Designing a nanobody against DegU

An asparagine sits near the end of a helix in the transcriptional regulatory protein DegU of Actinomadura macrotermitis, with a side chain that can both donate and accept hydrogen bonds. DegU is our target, and our binder is a nanobody of 119 residues. Every structure and binding outcome here is a computed prediction, not a measurement.

Target sequence: MSSVGETVRTRSDSVSLPGSQAIWTEHVGRVHLLSTREVQVFTKLGEGYSNRLIARQFGIAERTVKTHVAQIMSKLGVDSRLQAGLVSVLHRLLNEGAIDDGCR

Starting binder: EVQLVESGGGLVQPGGSLRLSCAASGFHFQLRSMSWVRQAPGKGLEWVSYIGYDGSTTNYADSVKGRFTISRDNSKNTLYLQMNSLRAEDTASYYCARKRIGRRGFDVWGQGTLVTVSS

Predicted starting complex, target first:
Amino acid sequence: MSSVGETVRTRSDSVSLPGSQAIWTEHVGRVHLLSTREVQVFTKLGEGYSNRLIARQFGIAERTVKTHVAQIMSKLGVDSRLQAGLVSVLHRLLNEGAIDDGCR
Amino acid sequence: EVQLVESGGGLVQPGGSLRLSCAASGFHFQLRSMSWVRQAPGKGLEWVSYIGYDGSTTNYADSVKGRFTISRDNSKNTLYLQMNSLRAEDTASYYCARKRIGRRGFDVWGQGTLVTVSS
């Protein structure tokens, strides 16, 4: 039964931007490693803010924001600012998951 | 150390109001969805209310809709429950709980604060 279904599943037919759900869950699990300031910047990345706008909002230099973004990328294990922003969005969506039916 | 500490419980008459607080420490509170859960004497846990990490999404058990308001202040790492029009059936220990990421259920709980609604 199950092995017949498995020949259909080369499993790479999932569509996600970027990466697969399992890979992004791993990056989300590393969010606890971020410092308090890095969390603030990370949240803004997921809201689509540019480094300049982030710097203006926090009253810091744009180069300081770039340093935070680099540290965020390193800690999350991602290769780009875009990927860090996608981790931020995914983390939010996972936190907004269904509420239990009143039971744990 | 991750901690949730509830306060604000006490004795109140039916129709009265109380505001519960939950002070969070040891984690990035502003990234985590939170709930209030209560346990009436001799009964099981009953979920009361949920709030998303930024406060924009809230949800309530039918038994408390229109009477209770959940809120949060991420700058103070504090979760709140405003309870109005209290009834005897609201008597319970109230717990602050942190929602698990990517799963149902909760991974951190406070000690609870007792609310007694009695004439």

Numbering runs sequentially along each chain, not by an antibody scheme, which makes that asparagine target N95. Edits always name binder residues. Each variant is compared with the parent sequence, the best design so far. We begin with a binder that has no reliable pose on the target.

1. Problem: Y53 in CDR2 and R104 and G105 in CDR3 have no assignable contacts. Does the Y53D, R104T, G105R variant enhance binding? Solution: No, it reduces predicted binding. The pose remains uncertain, so contacts cannot explain the loss, and we keep the starting sequence.

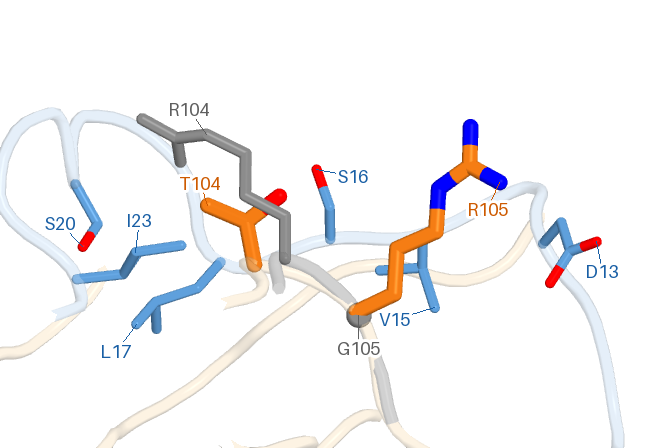
R104T and G105R near target D13, L17 and I23, with the old binder overlaid on the new pose, old side chains gray, new ones orange and target residues blue. Each close-up shows one of several predicted models, with close polar atoms joined by dashes; the text goes by what most predictions agree on, which may be fewer bonds.

2. Problem: Do K99R and R104G, at two CDR3 positions without known partners, make a better or a worse binder? Solution: A worse binder, by prediction. One edit keeps a positive charge and the other removes one, but without a dependable pose we cannot say which matters.

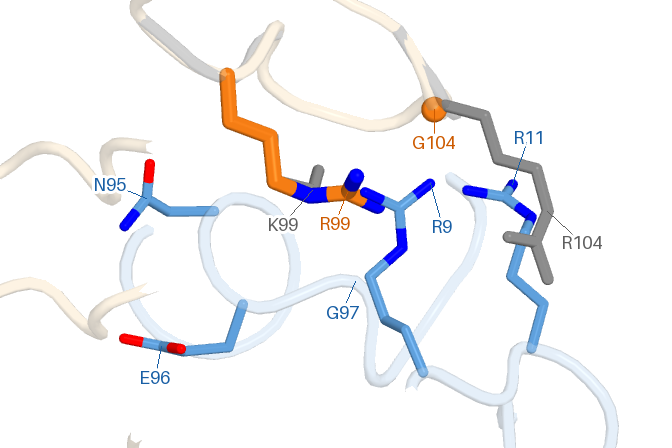
K99R and R104G near target R9, R11, N95 and E96.

3. Problem: Consider L31I in CDR1 with I101S and F106Y in CDR3, again with no established contacts. Is this variant worth pursuing? Solution: No, it is predicted to bind worse. Its placement is unresolved, and the three effects cannot be separated.

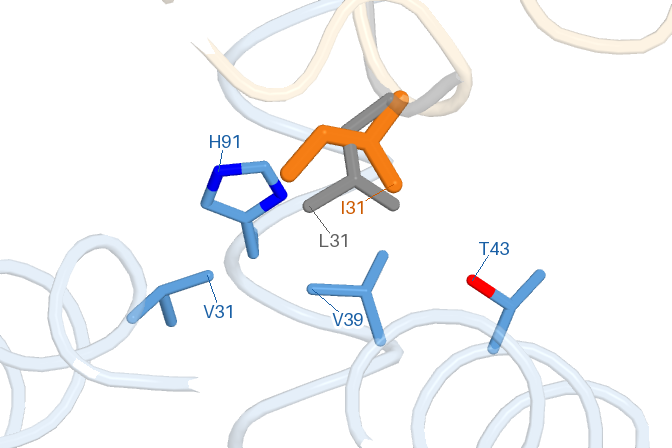
L31I near target V31, V39, T43 and H91.

4. Problem: Weaker or stronger: the binder with G102F and R104H, which put two rings into the unplaced CDR3? Solution: Weaker, in the model. Rings offer surface for packing, yet no convincing interface emerges to show what these do.

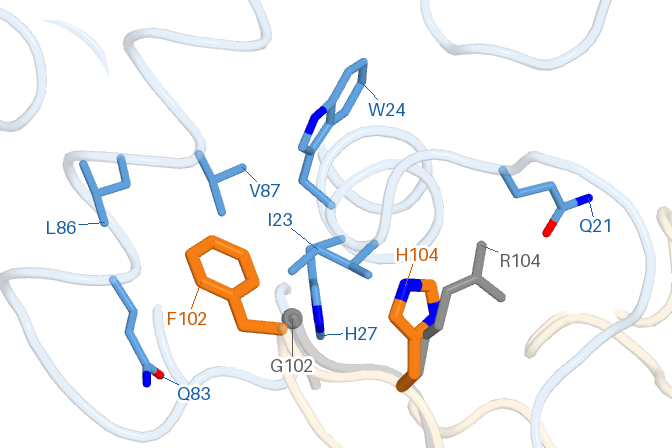
G102F and R104H near target W24, H27, L86 and V87.

5. Problem: R32 in CDR1 has no defined partner. Does the R32Y variant enhance binding? Solution: No, it reduces computed binding. The loss belongs to this single exchange of a charge for a ring, though the uncertain pose hides the cause.

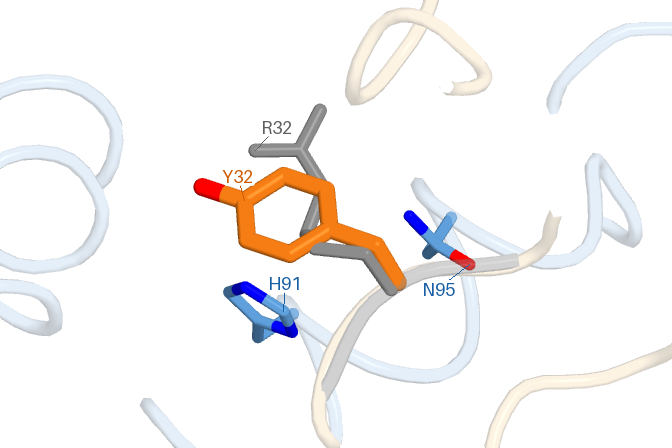
R32Y beside target H91 and N95.

6. Problem: S33Y adds a ring to CDR1 while Y53I removes one from CDR2, both where contacts are unknown. Would you expect a better or a worse binder? Solution: The prediction is a worse binder, with no trustworthy geometry to tell us why.

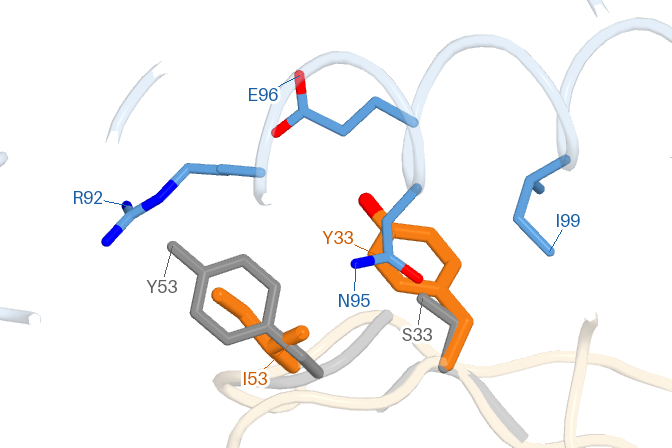
S33Y and Y53I near target R92, N95, E96 and I99.

7. Problem: Neither R32 nor F106 has an identified target contact. Is the R32I, F106P variant worth pursuing? Solution: No, it is expected to bind worse. Proline restricts the backbone and might distort CDR3, but with the binder still unplaced, that is conjecture.

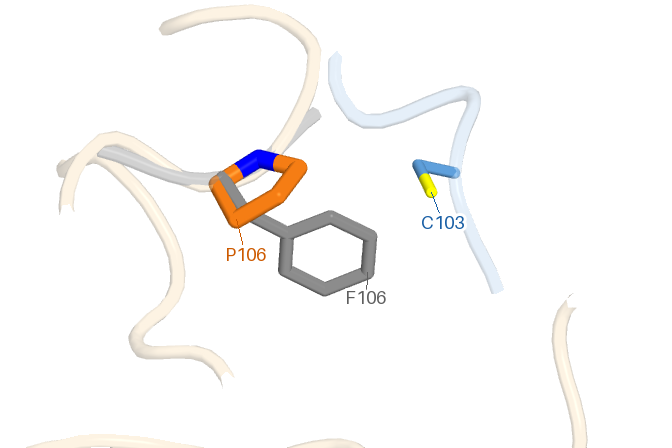
F106P beside target C103.

8. Problem: Weaker or stronger: the binder with F106Y alone, adding a hydroxyl to a ring with no known partner? Solution: Weaker, as computed. No settled pose appears, and the cost of the hydroxyl goes unexplained.

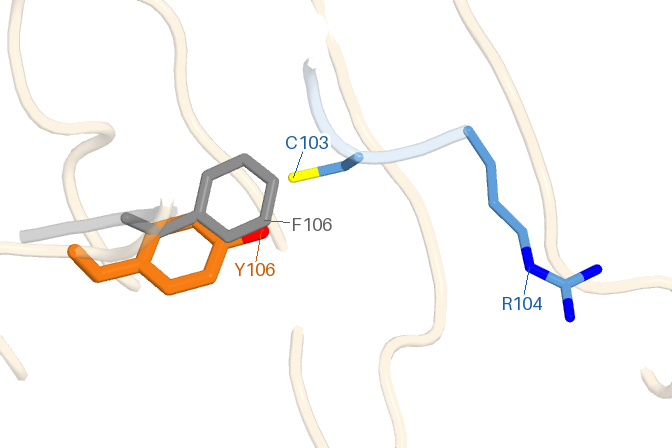
F106Y beside target C103 and R104.

9. Problem: Y50 in CDR2 and K99 in CDR3 also lack assigned contacts. Does the conservative Y50F, K99R variant enhance binding? Solution: No, predicted binding falls, again without a credible interface to interpret. The starting binder remains the parent sequence.

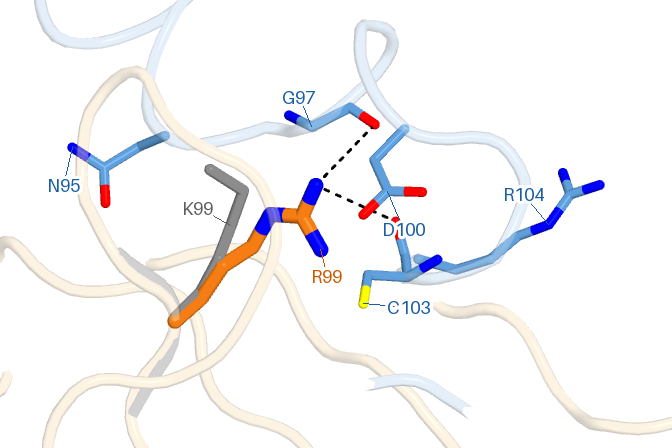
K99R near target N95, G97, D100 and R104.

10. Problem: R100K keeps a positive charge and I101L moves a side-chain branch, at neighbouring CDR3 positions with no defined contacts. Could you judge whether this makes a better or a worse binder? Solution: A far better binder, by prediction, and one with a credible pose. Binder L101 nestles against target H91, L94 and N95, while K100 grazes target L94. Leucine's shape may suit this helix surface better than isoleucine's, although neither edit is tested alone. Both enter the parent sequence.

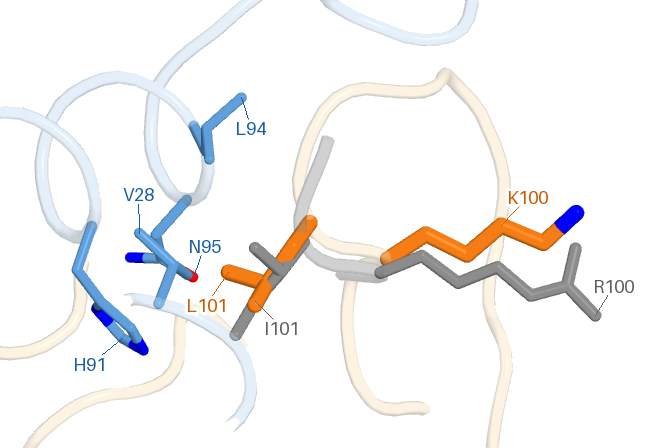
R100K and I101L near target V28, H91, L94 and N95.

11. Problem: Binder L31 rests on target V39 and H91, and its backbone hydrogen-bonds to target N95. Binder S33 bonds to N95 through both backbone and side chain, and binder R104 brushes target D100 and D101. Is the L31V, S33Q, R104K variant worth pursuing? Solution: No, it is predicted to bind far worse, and the reliable pose is lost. Valine may be too short for the packing, or glutamine too long for the hydrogen bonds, but no single edit can be blamed.

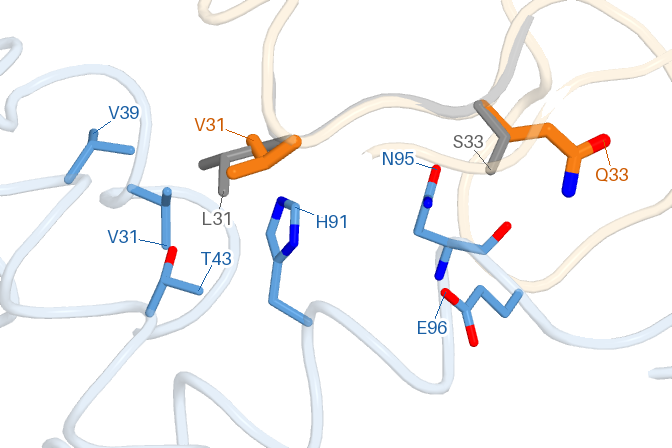
L31V and S33Q, laid onto the earlier pose, near target V39, H91 and N95.

12. Problem: Binder G102 shares a backbone-to-backbone hydrogen bond with target L94. Weaker or stronger: the binder with G102Y? Solution: Far weaker in the model, with no dependable placement left. Glycine probably permits a close approach or a loop turn that a bulky side chain prevents. We keep G102.

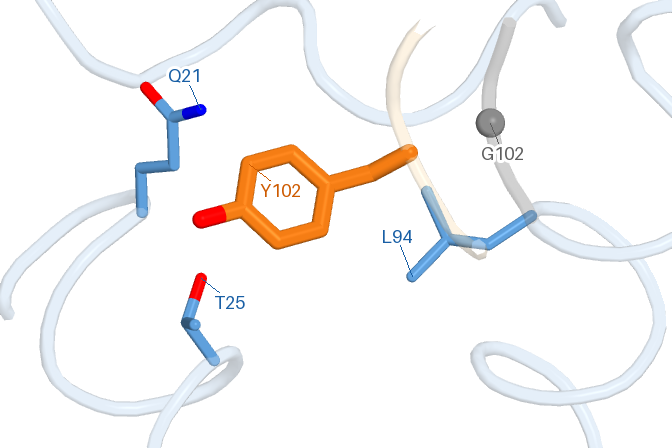
G102Y near target Q21, T25 and L94.

13. Problem: Binder Y53 lies against target R92. Does the Y53T variant enhance binding? Solution: Yes, it enhances predicted binding. The pose shifts, and T53 only skims target N95, so its own contacts hardly explain the gain. Perhaps a small, neutral, polar residue lets the other loops settle better. Aspartate and isoleucine here belonged to losing variants, but with other edits and an unplaced parent. Y53T joins the parent sequence.

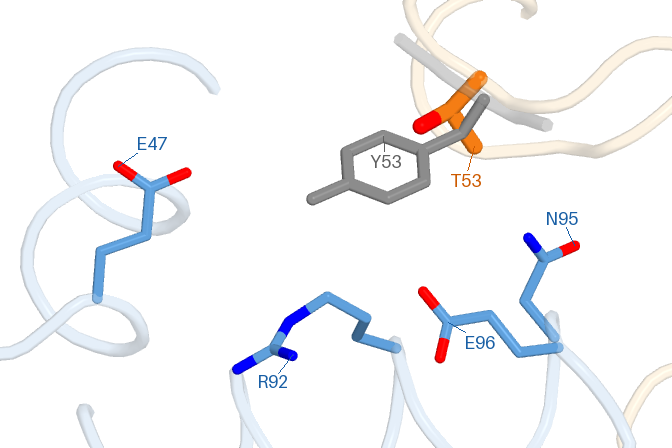
Y53T near target E47, R92, N95 and E96.

14. Problem: Binder K99 makes only light contact with target L94, N95 and G97. Does K99A give a better or a worse binder? Solution: A far worse binder, as computed. A99 has no lasting target contact, the binder moves, and its W109 now meets target M1. Lysine may help orient CDR3 in a way its light contacts understate. Even arginine here appeared only in losing combinations. K99 stays.

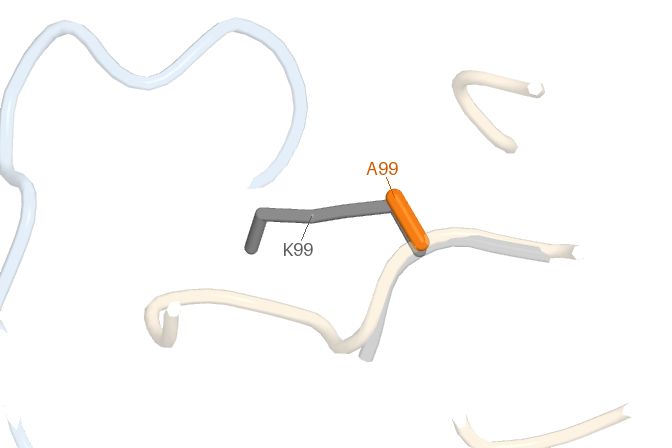
K99A, with the old binder overlaid on the new pose and no target residue close enough to draw.

15. Problem: Binder R32 grazes target H91 and N95, while F106 has no persistent target contact. Is the R32Y, F106Y variant worth pursuing? Solution: No, its modelled binding is worse. In a shifted pose, Y32 leans on target H91 without touching N95, and Y106 finds no steady partner. The contacts point toward position 32, but this pair cannot settle the matter.

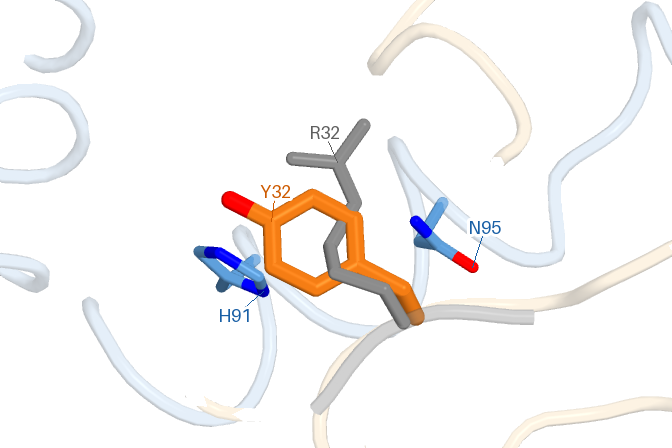
R32Y, from the paired edit, beside target H91 and N95.

16. Problem: Return to the parent sequence, with R32 lightly touching target H91 and N95. Weaker or stronger: the binder with R32Y alone? Solution: Weaker, by prediction. Again the pose moves and Y32 presses against target H91, so this edit suffices for a loss, as it did in the starting binder. A rigid ring may disturb CDR1 where flexible arginine fits.

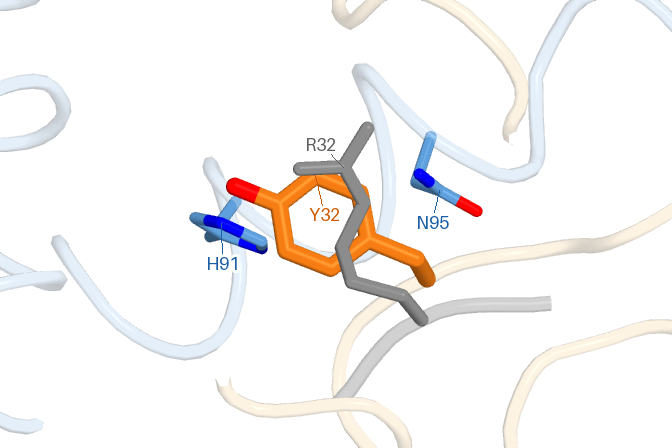
R32Y alone beside target H91 and N95.

17. Problem: Binder L101 sits against target H91, L94 and N95, and G102 bonds to the backbone of L94. Does the L101F, G102N variant enhance binding? Solution: No, it greatly reduces predicted binding. F101 keeps those partners and adds target V28, but N102 merely packs against L94, without the backbone bond. The pose shifts, and binder S33 loses its backbone bond to target N95. Added bulk at either position plausibly pushes the hydrogen bonds out of alignment, and neither edit is kept.

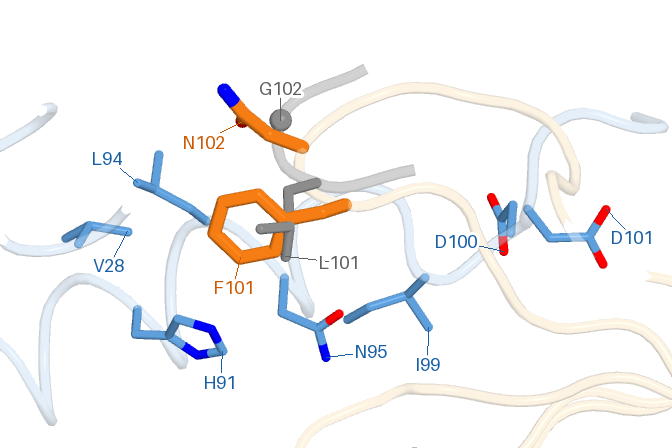
L101F and G102N near target V28, H91, L94 and N95.

18. Problem: Binder Q30 in CDR1 rests on target V39, while binder R104 and F106 have no steady target contacts. Do Q30T, R104G and F106Y make a better or a worse binder? Solution: A better binder, in the model. The pose shifts, T30 just brushes target V39, and Y106 still lacks a partner. The backbone of binder G104 now hydrogen-bonds to target D100, against which binder R103 also packs. Glycine may let CDR3 approach that aspartate, but no edit is isolated here. Both R104G and F106Y appeared in earlier losing variants, so context probably matters. All three edits are carried forward.

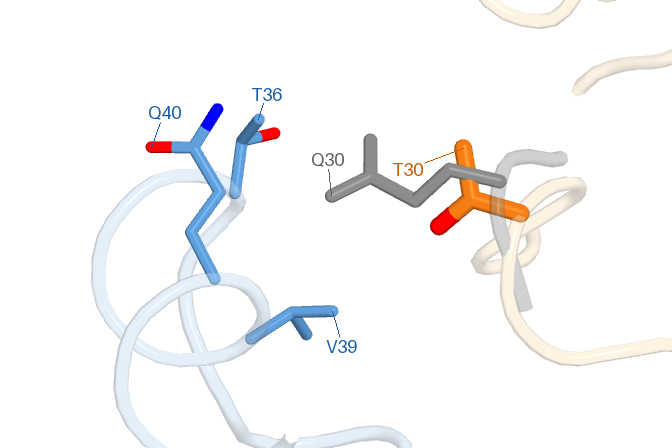
Q30T near target T36, V39 and Q40.

The best design overall carries Q30T, Y53T, R100K, I101L, R104G and F106Y. It is predicted to bind far better than the starting binder, with moderate confidence in its interface.

Final binder: EVQLVESGGGLVQPGGSLRLSCAASGFHFTLRSMSWVRQAPGKGLEWVSYIGTDGSTTNYADSVKGRFTISRDNSKNTLYLQMNSLRAEDTASYYCARKKLGRGGYDVWGQGTLVTVSS

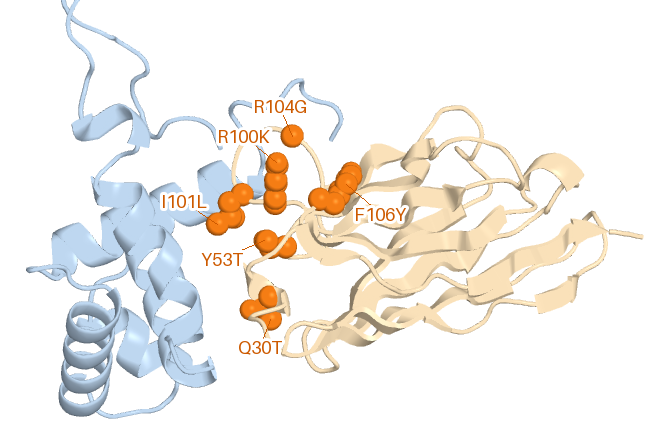
The final complex, with the target pale blue, the binder pale orange and side chains that differ from the start as orange spheres.

What, then, does DegU want from a binder? The predictions favor aliphatic packing and closely fitted hydrogen bonds around target H91, L94 and N95. Leucine at binder position 101 covers all three, leucine at 31 spans target V39 and H91, and a small serine at 33 bonds to N95. Glycine at binder position 102 pairs its backbone with that of target L94.

Around this centre, the predictions favor keeping binder H28, which lies against target H32 and V39 and bonds to the backbone of target L34. Binder Y50 and N59 pack against target R104, with N59 also bonding to its backbone. Lysine at binder position 99 forms a salt bridge with target D100, despite lying against the like-charged target R104, and the backbones of binder R103 and G104 bond to that same aspartate. Once the pose is established, threonine is preferred to tyrosine at binder position 53.

The predictions disfavor tyrosine at binder position 32, alanine at 99 and bulk at 102, and they counsel caution in changing L31 and S33 together. Above all, they favor preserving the hydrogen bonds to target L94 and N95 over adding large rings for extra contact.